The binder covered a surface of alkylmercury lyase from Pseudonocardia made mostly of loops, with a short stretch of strand and the edge of a helix. It was an 82-residue minibinder that met this surface mainly through its first two helices.

Target sequence: MRVELLVVPNCPHENVASQRLRQALDDAGHATTPVEVRTMTAEAVAGTPEFAGSPTILLDGVDPFAEHATGPGAFSCRVYRCEAGLSGAPSTEQLRQVLRR

Starting binder: SAIHRKLREDLPAFLQIARDHVDGQKAYGQTKAELRAAGRSMVGQFRGLLLAEVDPDSGDQVAFAERIAEEARRRVEEMINQ

Folding the sequences together gives this model.
Amino acid sequence: MRVELLVVPNCPHENVASQRLRQALDDAGHATTPVEVRTMTAEAVAGTPEFAGSPTILLDGVDPFAEHATGPGAFSCRVYRCEAGLSGAPSTEQLRQVLRR
Amino acid sequence: SAIHRKLREDLPAFLQIARDHVDGQKAYGQTKAELRAAGRSMVGQFRGLLLAEVDPDSGDQVAFAERIAEEARRRVEEMINQ
Repeated sequence: MRVELLVVPNCPHENVASQRLRQALDDAGHATTPVEVRTMTAEAVAGTPEFAGSPTILLDGVDPFAEHATGPGAFSCRVYRCEAGLSGAPSTEQLRQVLRR
Repeated sequence: SAIHRKLREDLPAFLQIARDHVDGQKAYGQTKAELRAAGRSMVGQFRGLLLAEVDPDSGDQVAFAERIAEEARRRVEEMINQ
């Protein structure tokens, strides 16, 4: 499985998203799967329809949160609805759920 | 009411996300035009999240969600102009 974390430069939520994603992968039995962080240029964002704001997570090229995205992404933060409130990254539990086999 | 309280509580959480983005992108060297485009996107996302929580047939709830979204828009514009 290929796991990508797409971010804009200086994304304030990159580290927390990476940490939550690593924990969810380990919990799901994917301890050896690396998280490939990709820092997007504005040109790359324009050419990447899967990017829905920073951070976007792709699992084998597919955004598991795409149904909750509100239009094409911009060079901006993405807003996630978590059980505890709004966040700049998905919760660890949301990530566990999308990784569930 | 419970729905009005929930929407009010979403506002400071959203504004923190927006503040962190604007501050980071100013440090990265984005122009005001670029920051405004990002601001429109984040506010649009927030507005969509608020409207998903309300009864679409309740004019009171829809109007309240729209007021919260407009306050978010004004606050983000202020952040960009600082």

All structures and binding effects described here were computed, and none was measured in a laboratory. Each mutant was made from the incumbent, the best design up to that point, and compared with it.

## Mutant 1: Phe14Pro and Glu53Tyr

In binder helix 1, Phe14 rested against the target's Val79; in helix 2, Glu53 formed a salt bridge with the target's Arg81. Predicted affinity diminished with Phe14Pro and Glu53Tyr. Pro14 met target Leu86 instead, and Tyr53 only grazed the arginine. Either a proline-strained helix or the lost charge pair could have been responsible.

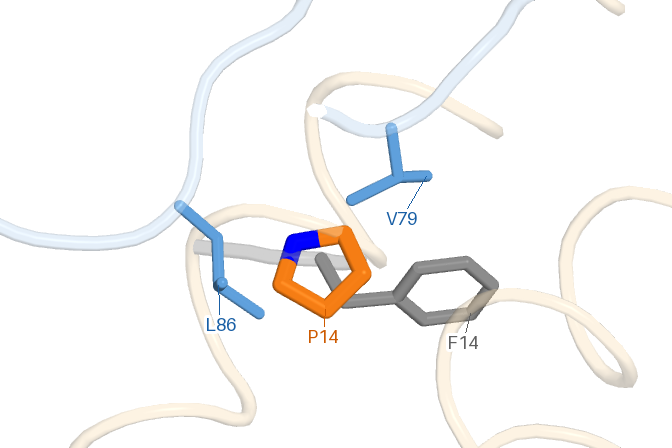
Phe14Pro near target Val79 and Leu86, with the old side chain gray, the new one orange and target residues blue. Only one of the repeated predictions is pictured each time, with dashes for its possible hydrogen bonds; the discussion ignores those that don't recur across predictions.

## Mutant 2: Tyr28His

The binder's Tyr28, in helix 1, lay against target Pro9. Tyr28His left modelled affinity about unchanged and was not kept. Histidine touched both Pro9 and neighbouring Asn10, so a smaller ring apparently served as well.

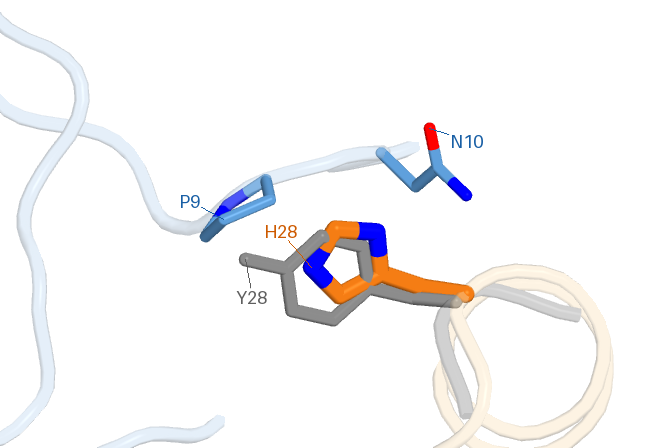
Tyr28His with target Pro9 and Asn10.

## Mutant 3: Lys6Glu

Lys6, early in binder helix 1, held a positive charge near the target's likewise positive Arg81. Lys6Glu was tried, and binding held roughly steady in the model, so the incumbent stayed. Glutamate hardly reached the arginine, suggesting that this position was too peripheral for its charge to matter much.

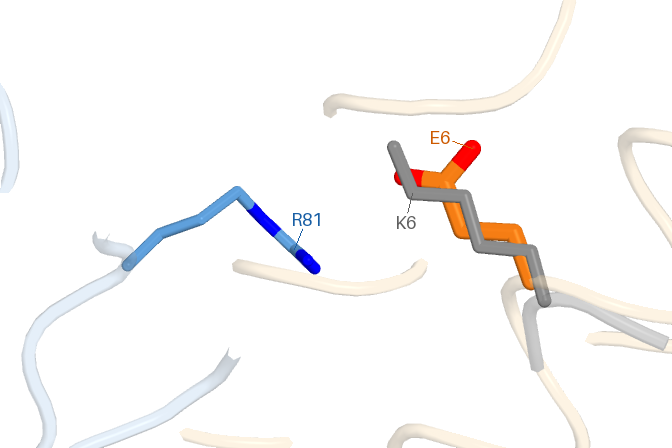
Lys6Glu with target Arg81.

## Mutant 4: Ala38Leu

Ala38 of binder helix 2 sat against target Ser76. With Ala38Leu, the binder was expected to bind less tightly. Leucine reached target Cys77 as well, but the binder's His21 lost its contact with Ser76 and its hydrogen bond to the Cys77 backbone, while binder Gln30 left target Phe75. The larger side chain probably crowded its neighbours off this loop.

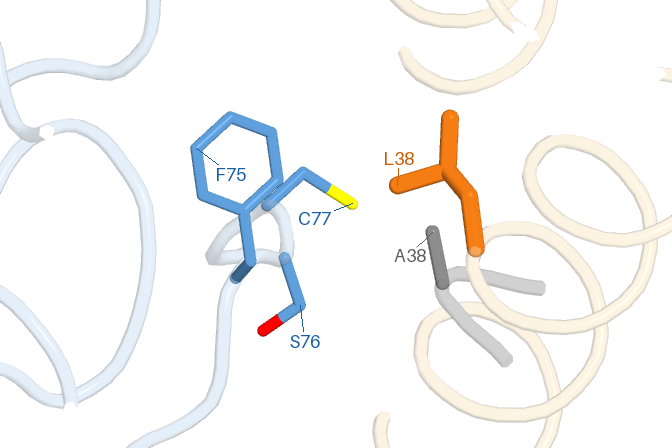
Ala38Leu with target Phe75, Ser76 and Cys77.

## Mutant 5: Gln45Leu and Leu49Val

In binder helix 2, Gln45 hydrogen-bonded to the backbone of target Cys77 and Val79 and lay against Arg78 and Val79. Nearby Leu49 touched target Val79 and made a backbone hydrogen bond to Arg81. When Gln45Leu and Leu49Val were applied, binding was predicted to weaken. Leu45 shifted to target Thr70 and Gly71, and the shorter Val49 scarcely reached the surface. Both changes plausibly loosened the hold around Val79, though their shares could not be separated.

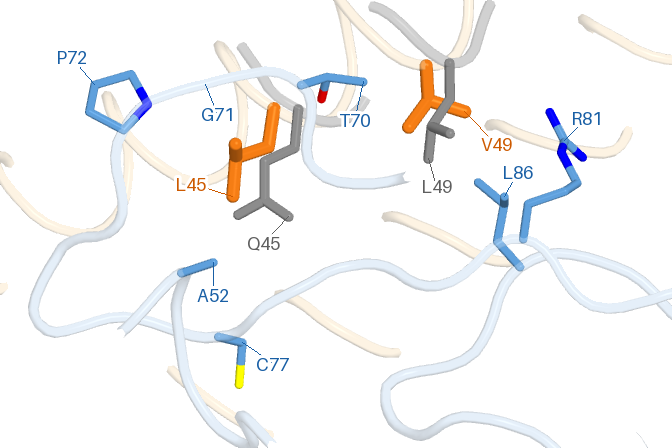
Gln45Leu and Leu49Val with target Ala52, Thr70, Gly71, Pro72, Cys77, Arg81 and Leu86.

## Mutant 6: Ile17Lys

Ile17 of binder helix 1 nestled against target Val79, Leu86, Ser87 and Gly88. After Ile17Lys, computed affinity fell far below the incumbent's. Lysine kept Ser87 and Gly88 and reached target His13, but let go of Val79 and Leu86. A charged side chain was likely a poor cover for this hydrophobic pair.

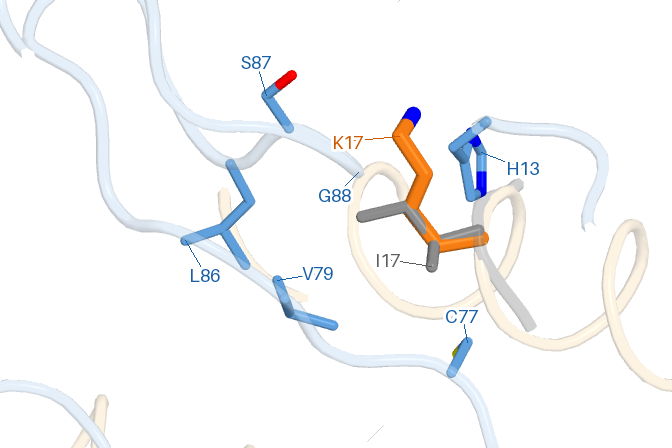
Ile17Lys with target His13, Cys77, Val79, Leu86, Ser87 and Gly88.

## Mutant 7: Phe14Glu and Tyr28Val

The binder's Phe14 and Tyr28 covered target Val79 and Pro9, respectively. Together, Phe14Glu and Tyr28Val lowered predicted affinity. Glu14 only brushed Val79 and Leu86, and Val28 touched target Asn10 in place of Pro9. Each change gave up a nonpolar contact, and either might explain the loss.

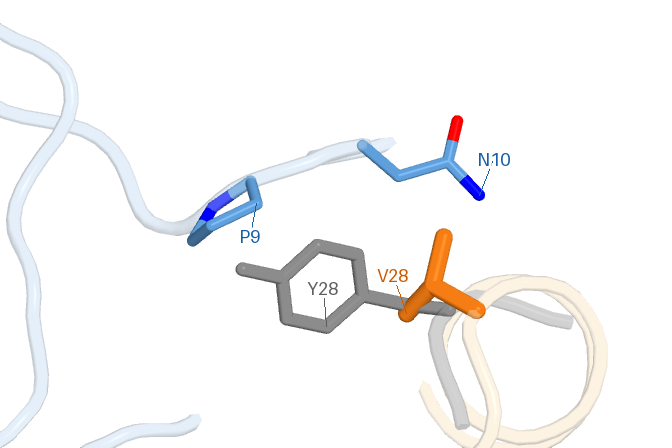
Tyr28Val with target Pro9 and Asn10.

## Mutant 8: Ala13Asn

Ala13 in binder helix 1 made only glancing contact with target Leu86. Ala13Asn was tried; modelled binding stayed about level, and the change was set aside. Asparagine merely skimmed target Gly85 and Leu86, as would suit a position on the rim.

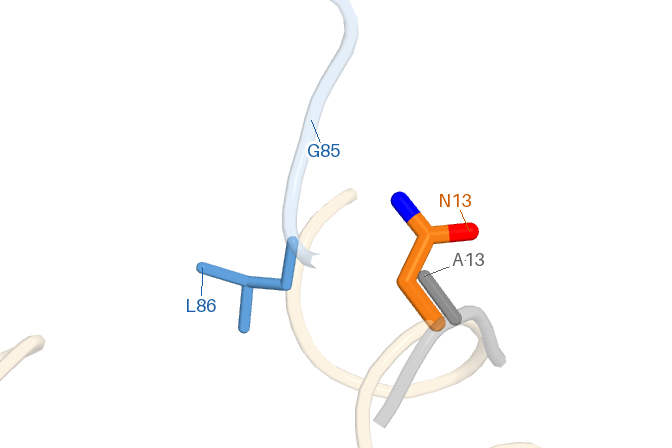
Ala13Asn with target Gly85 and Leu86.

## Mutant 9: Phe14Tyr

The ring of binder Phe14 leaned on target Val79. With Phe14Tyr, the binder was expected to bind about as tightly, and the incumbent stood. Tyrosine preserved that contact, presumably because it kept the ring. Binder His21 and Gln45 lost their hydrogen bonds to the target backbone around Cys77, while Gln45 found new ones at target Ala52 and Thr70, which may have compensated.

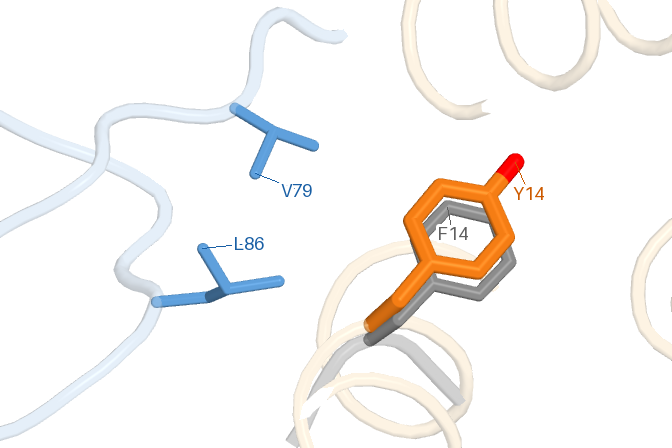
Phe14Tyr with target Val79 and Leu86.

## Mutant 10: Ala13Val and Ile17Val

Binder Ala13 sat at the edge of target Leu86, while Ile17 spanned target Val79 and Leu86 through Gly88. Under Ala13Val and Ile17Val, the modelled interaction weakened. Val13 gained a firmer contact with Leu86, but Val17 retained only Gly88. Shortening residue 17 seemed the likelier cause, although it was not tested alone.

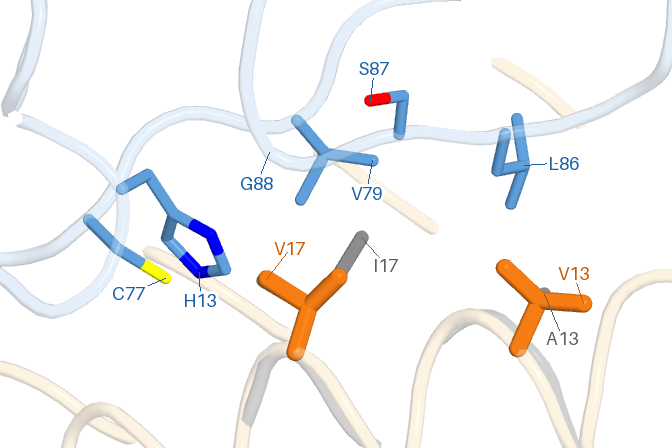
Ile17Val and Ala13Val with target His13, Cys77, Val79, Leu86, Ser87 and Gly88.

## Mutant 11: Asp10Tyr and Leu49Tyr

Asp10 in binder helix 1 formed a salt bridge with target Arg81 and touched Leu86; binder Leu49 lay on target Val79. Predicted affinity declined with Asp10Tyr and Leu49Tyr. Tyr10 kept the Leu86 contact but lost the salt bridge. Tyr49 hydrogen-bonded to the Val79 backbone and spread over target Tyr80, Arg81 and Leu86. That wider contact may not have repaid the missing charge pair, or the bulk itself may have fitted poorly.

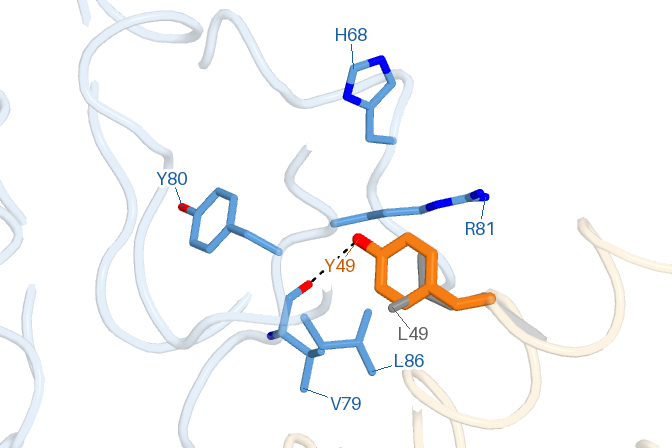
Leu49Tyr with target His68, Val79, Tyr80, Arg81 and Leu86.

## Mutant 12: Gln45Phe

The binder's Gln45 hydrogen-bonded to the target backbone at Cys77 and Val79. Gln45Phe reduced computed affinity. The ring lay against target Ala69, Thr70 and Val79, with no hydrogen bonds. As with leucine earlier, a nonpolar side chain probably left exposed backbone groups without a partner.

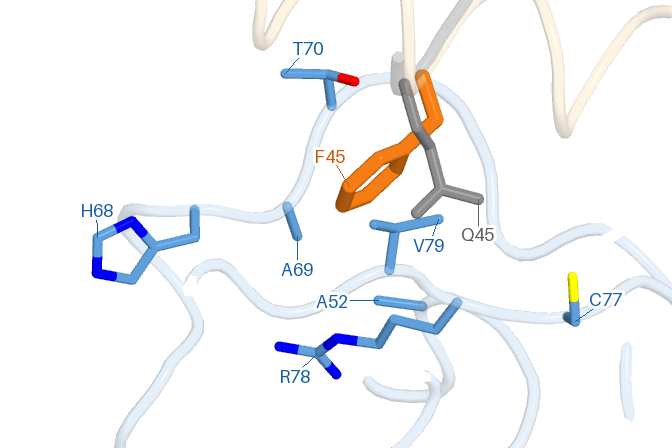
Gln45Phe with target Ala52, His68, Ala69, Thr70, Cys77, Arg78 and Val79.

## Mutant 13: Phe14Lys and Asp20Leu

Along binder helix 1, Phe14 touched target Val79 and Asp20 touched target Pro12. Phe14Lys and Asp20Leu were tried together, and predicted binding dropped sharply. The mutant could not be placed reliably on the target, so there were no contacts to explain the result. A charge beside Val79 was one suspect, but Asp20Leu could not be excluded.

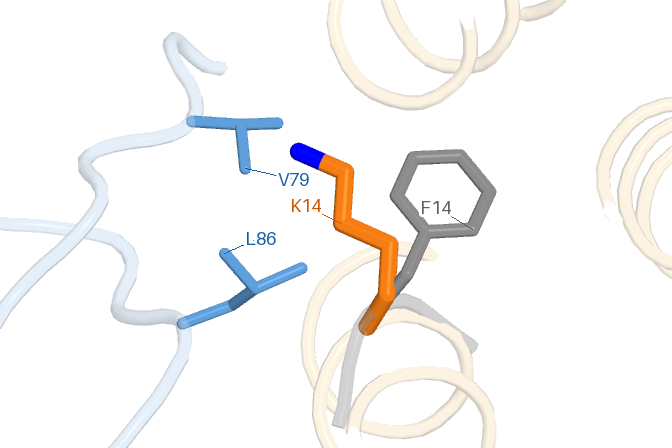
Phe14Lys, laid onto the earlier design's pose, with target Val79 and Leu86.

## Mutant 14: Gln25Phe and Gln30Tyr

Gln25 of binder helix 1 hydrogen-bonded to the backbone of target Pro9, and Gln30, in the following loop, touched target Phe75. With Gln25Phe and Gln30Tyr, the binder was expected to hold less tightly. Phe25 traded its hydrogen bond for contact with target Val8 and Ser76, while Tyr30 added one to the Phe75 backbone. Binder His21 shifted toward target Pro12 and His13 and lost its bond to Cys77, suggesting that the added rings disturbed the local fit.

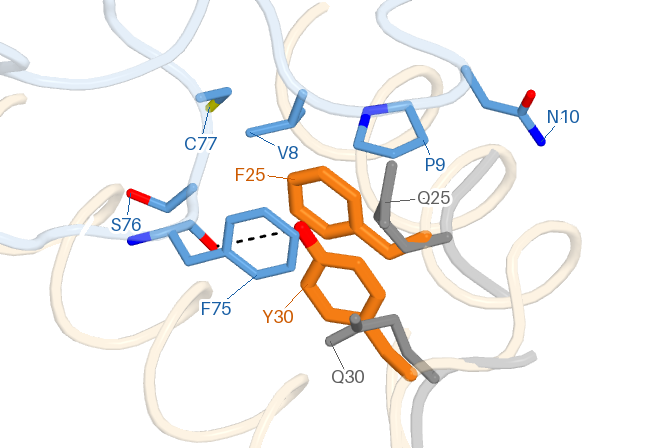
Gln25Phe and Gln30Tyr with target Val8, Pro9, Asn10, Phe75, Ser76 and Cys77.

## Mutant 15: Tyr28Leu

Binder Tyr28 rested on target Pro9. When Tyr28Leu was applied, binding was predicted to strengthen, and this mutant became the incumbent. Leucine touched both Pro9 and Asn10. Histidine had done the same without benefit, so the contacts alone did not explain the gain. Leucine may have offered a better nonpolar fit to the proline, with reach that valine lacked.

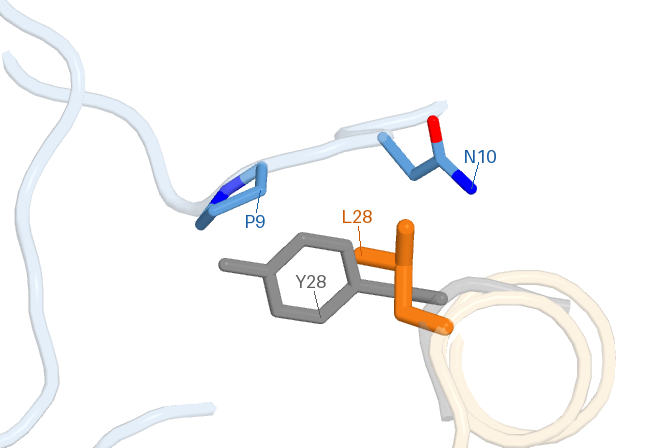
Tyr28Leu with target Pro9 and Asn10.

## Mutant 16: His21Phe and Gly44Arg

In the Leu28 incumbent, His21 of helix 1 lay against target Ser76 and Cys77 and hydrogen-bonded to the latter's backbone. Gly44 of helix 2 hardly met target Thr70. Modelled affinity improved with His21Phe and Gly44Arg, and both were kept. Phe21 gave up the hydrogen bond but added contact with target Val8, and Arg44 reached out to bond with the backbone of target Pro72. Binder Ala38 gained a backbone hydrogen bond to target Ser76 as Ser41 lost its bond there. Better nonpolar packing, the arginine's reach or both could have supplied the gain.

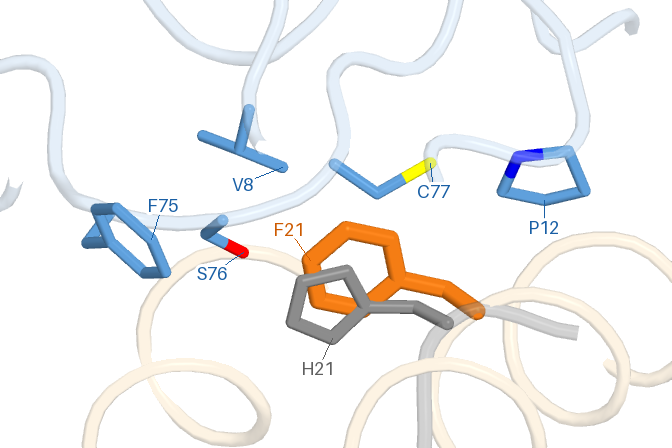
His21Phe with target Val8, Pro12, Phe75, Ser76 and Cys77.

## The resulting design

The best design carried His21Phe, Tyr28Leu and Gly44Arg. It was predicted to bind better than the starting binder, with a confidently modelled interface.

Final binder: SAIHRKLREDLPAFLQIARDFVDGQKALGQTKAELRAAGRSMVRQFRGLLLAEVDPDSGDQVAFAERIAEEARRRVEEMINQ

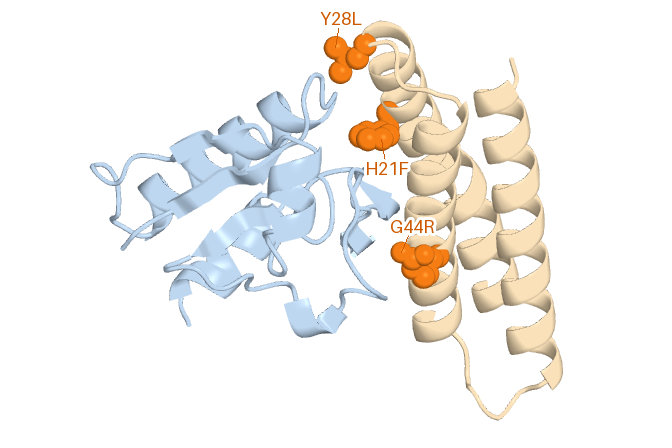
The whole final complex, with the target pale blue, the binder pale orange and side chains that differ from the start as orange spheres.

The predictions favored hydrophobic cover over the target's Val79 and Leu86, with isoleucine at binder position 17, an aromatic ring at 14 and leucine at 49. Around it they favored polar partners: Gln45 for the target backbone at Cys77 and Val79, Gln25 for the backbone at Pro9, and acidic residues at 10 and 53 for Arg81. The evidence for positions 10, 25, 49 and 53 came only from paired changes.

Target Pro9 was best served by leucine at binder position 28. Phenylalanine at 21, facing target Val8, Ser76 and Cys77, and arginine at 44, reaching target Pro72, were favored as a pair. Binder positions 6 and 13 tolerated the single changes tried.

The predictions argued against charge at binder position 17, bulk at 38 and a nonpolar residue at 45. Less certainly, they disfavored shortening residue 17, removing the ring at 14 and giving up either salt bridge to the target's Arg81.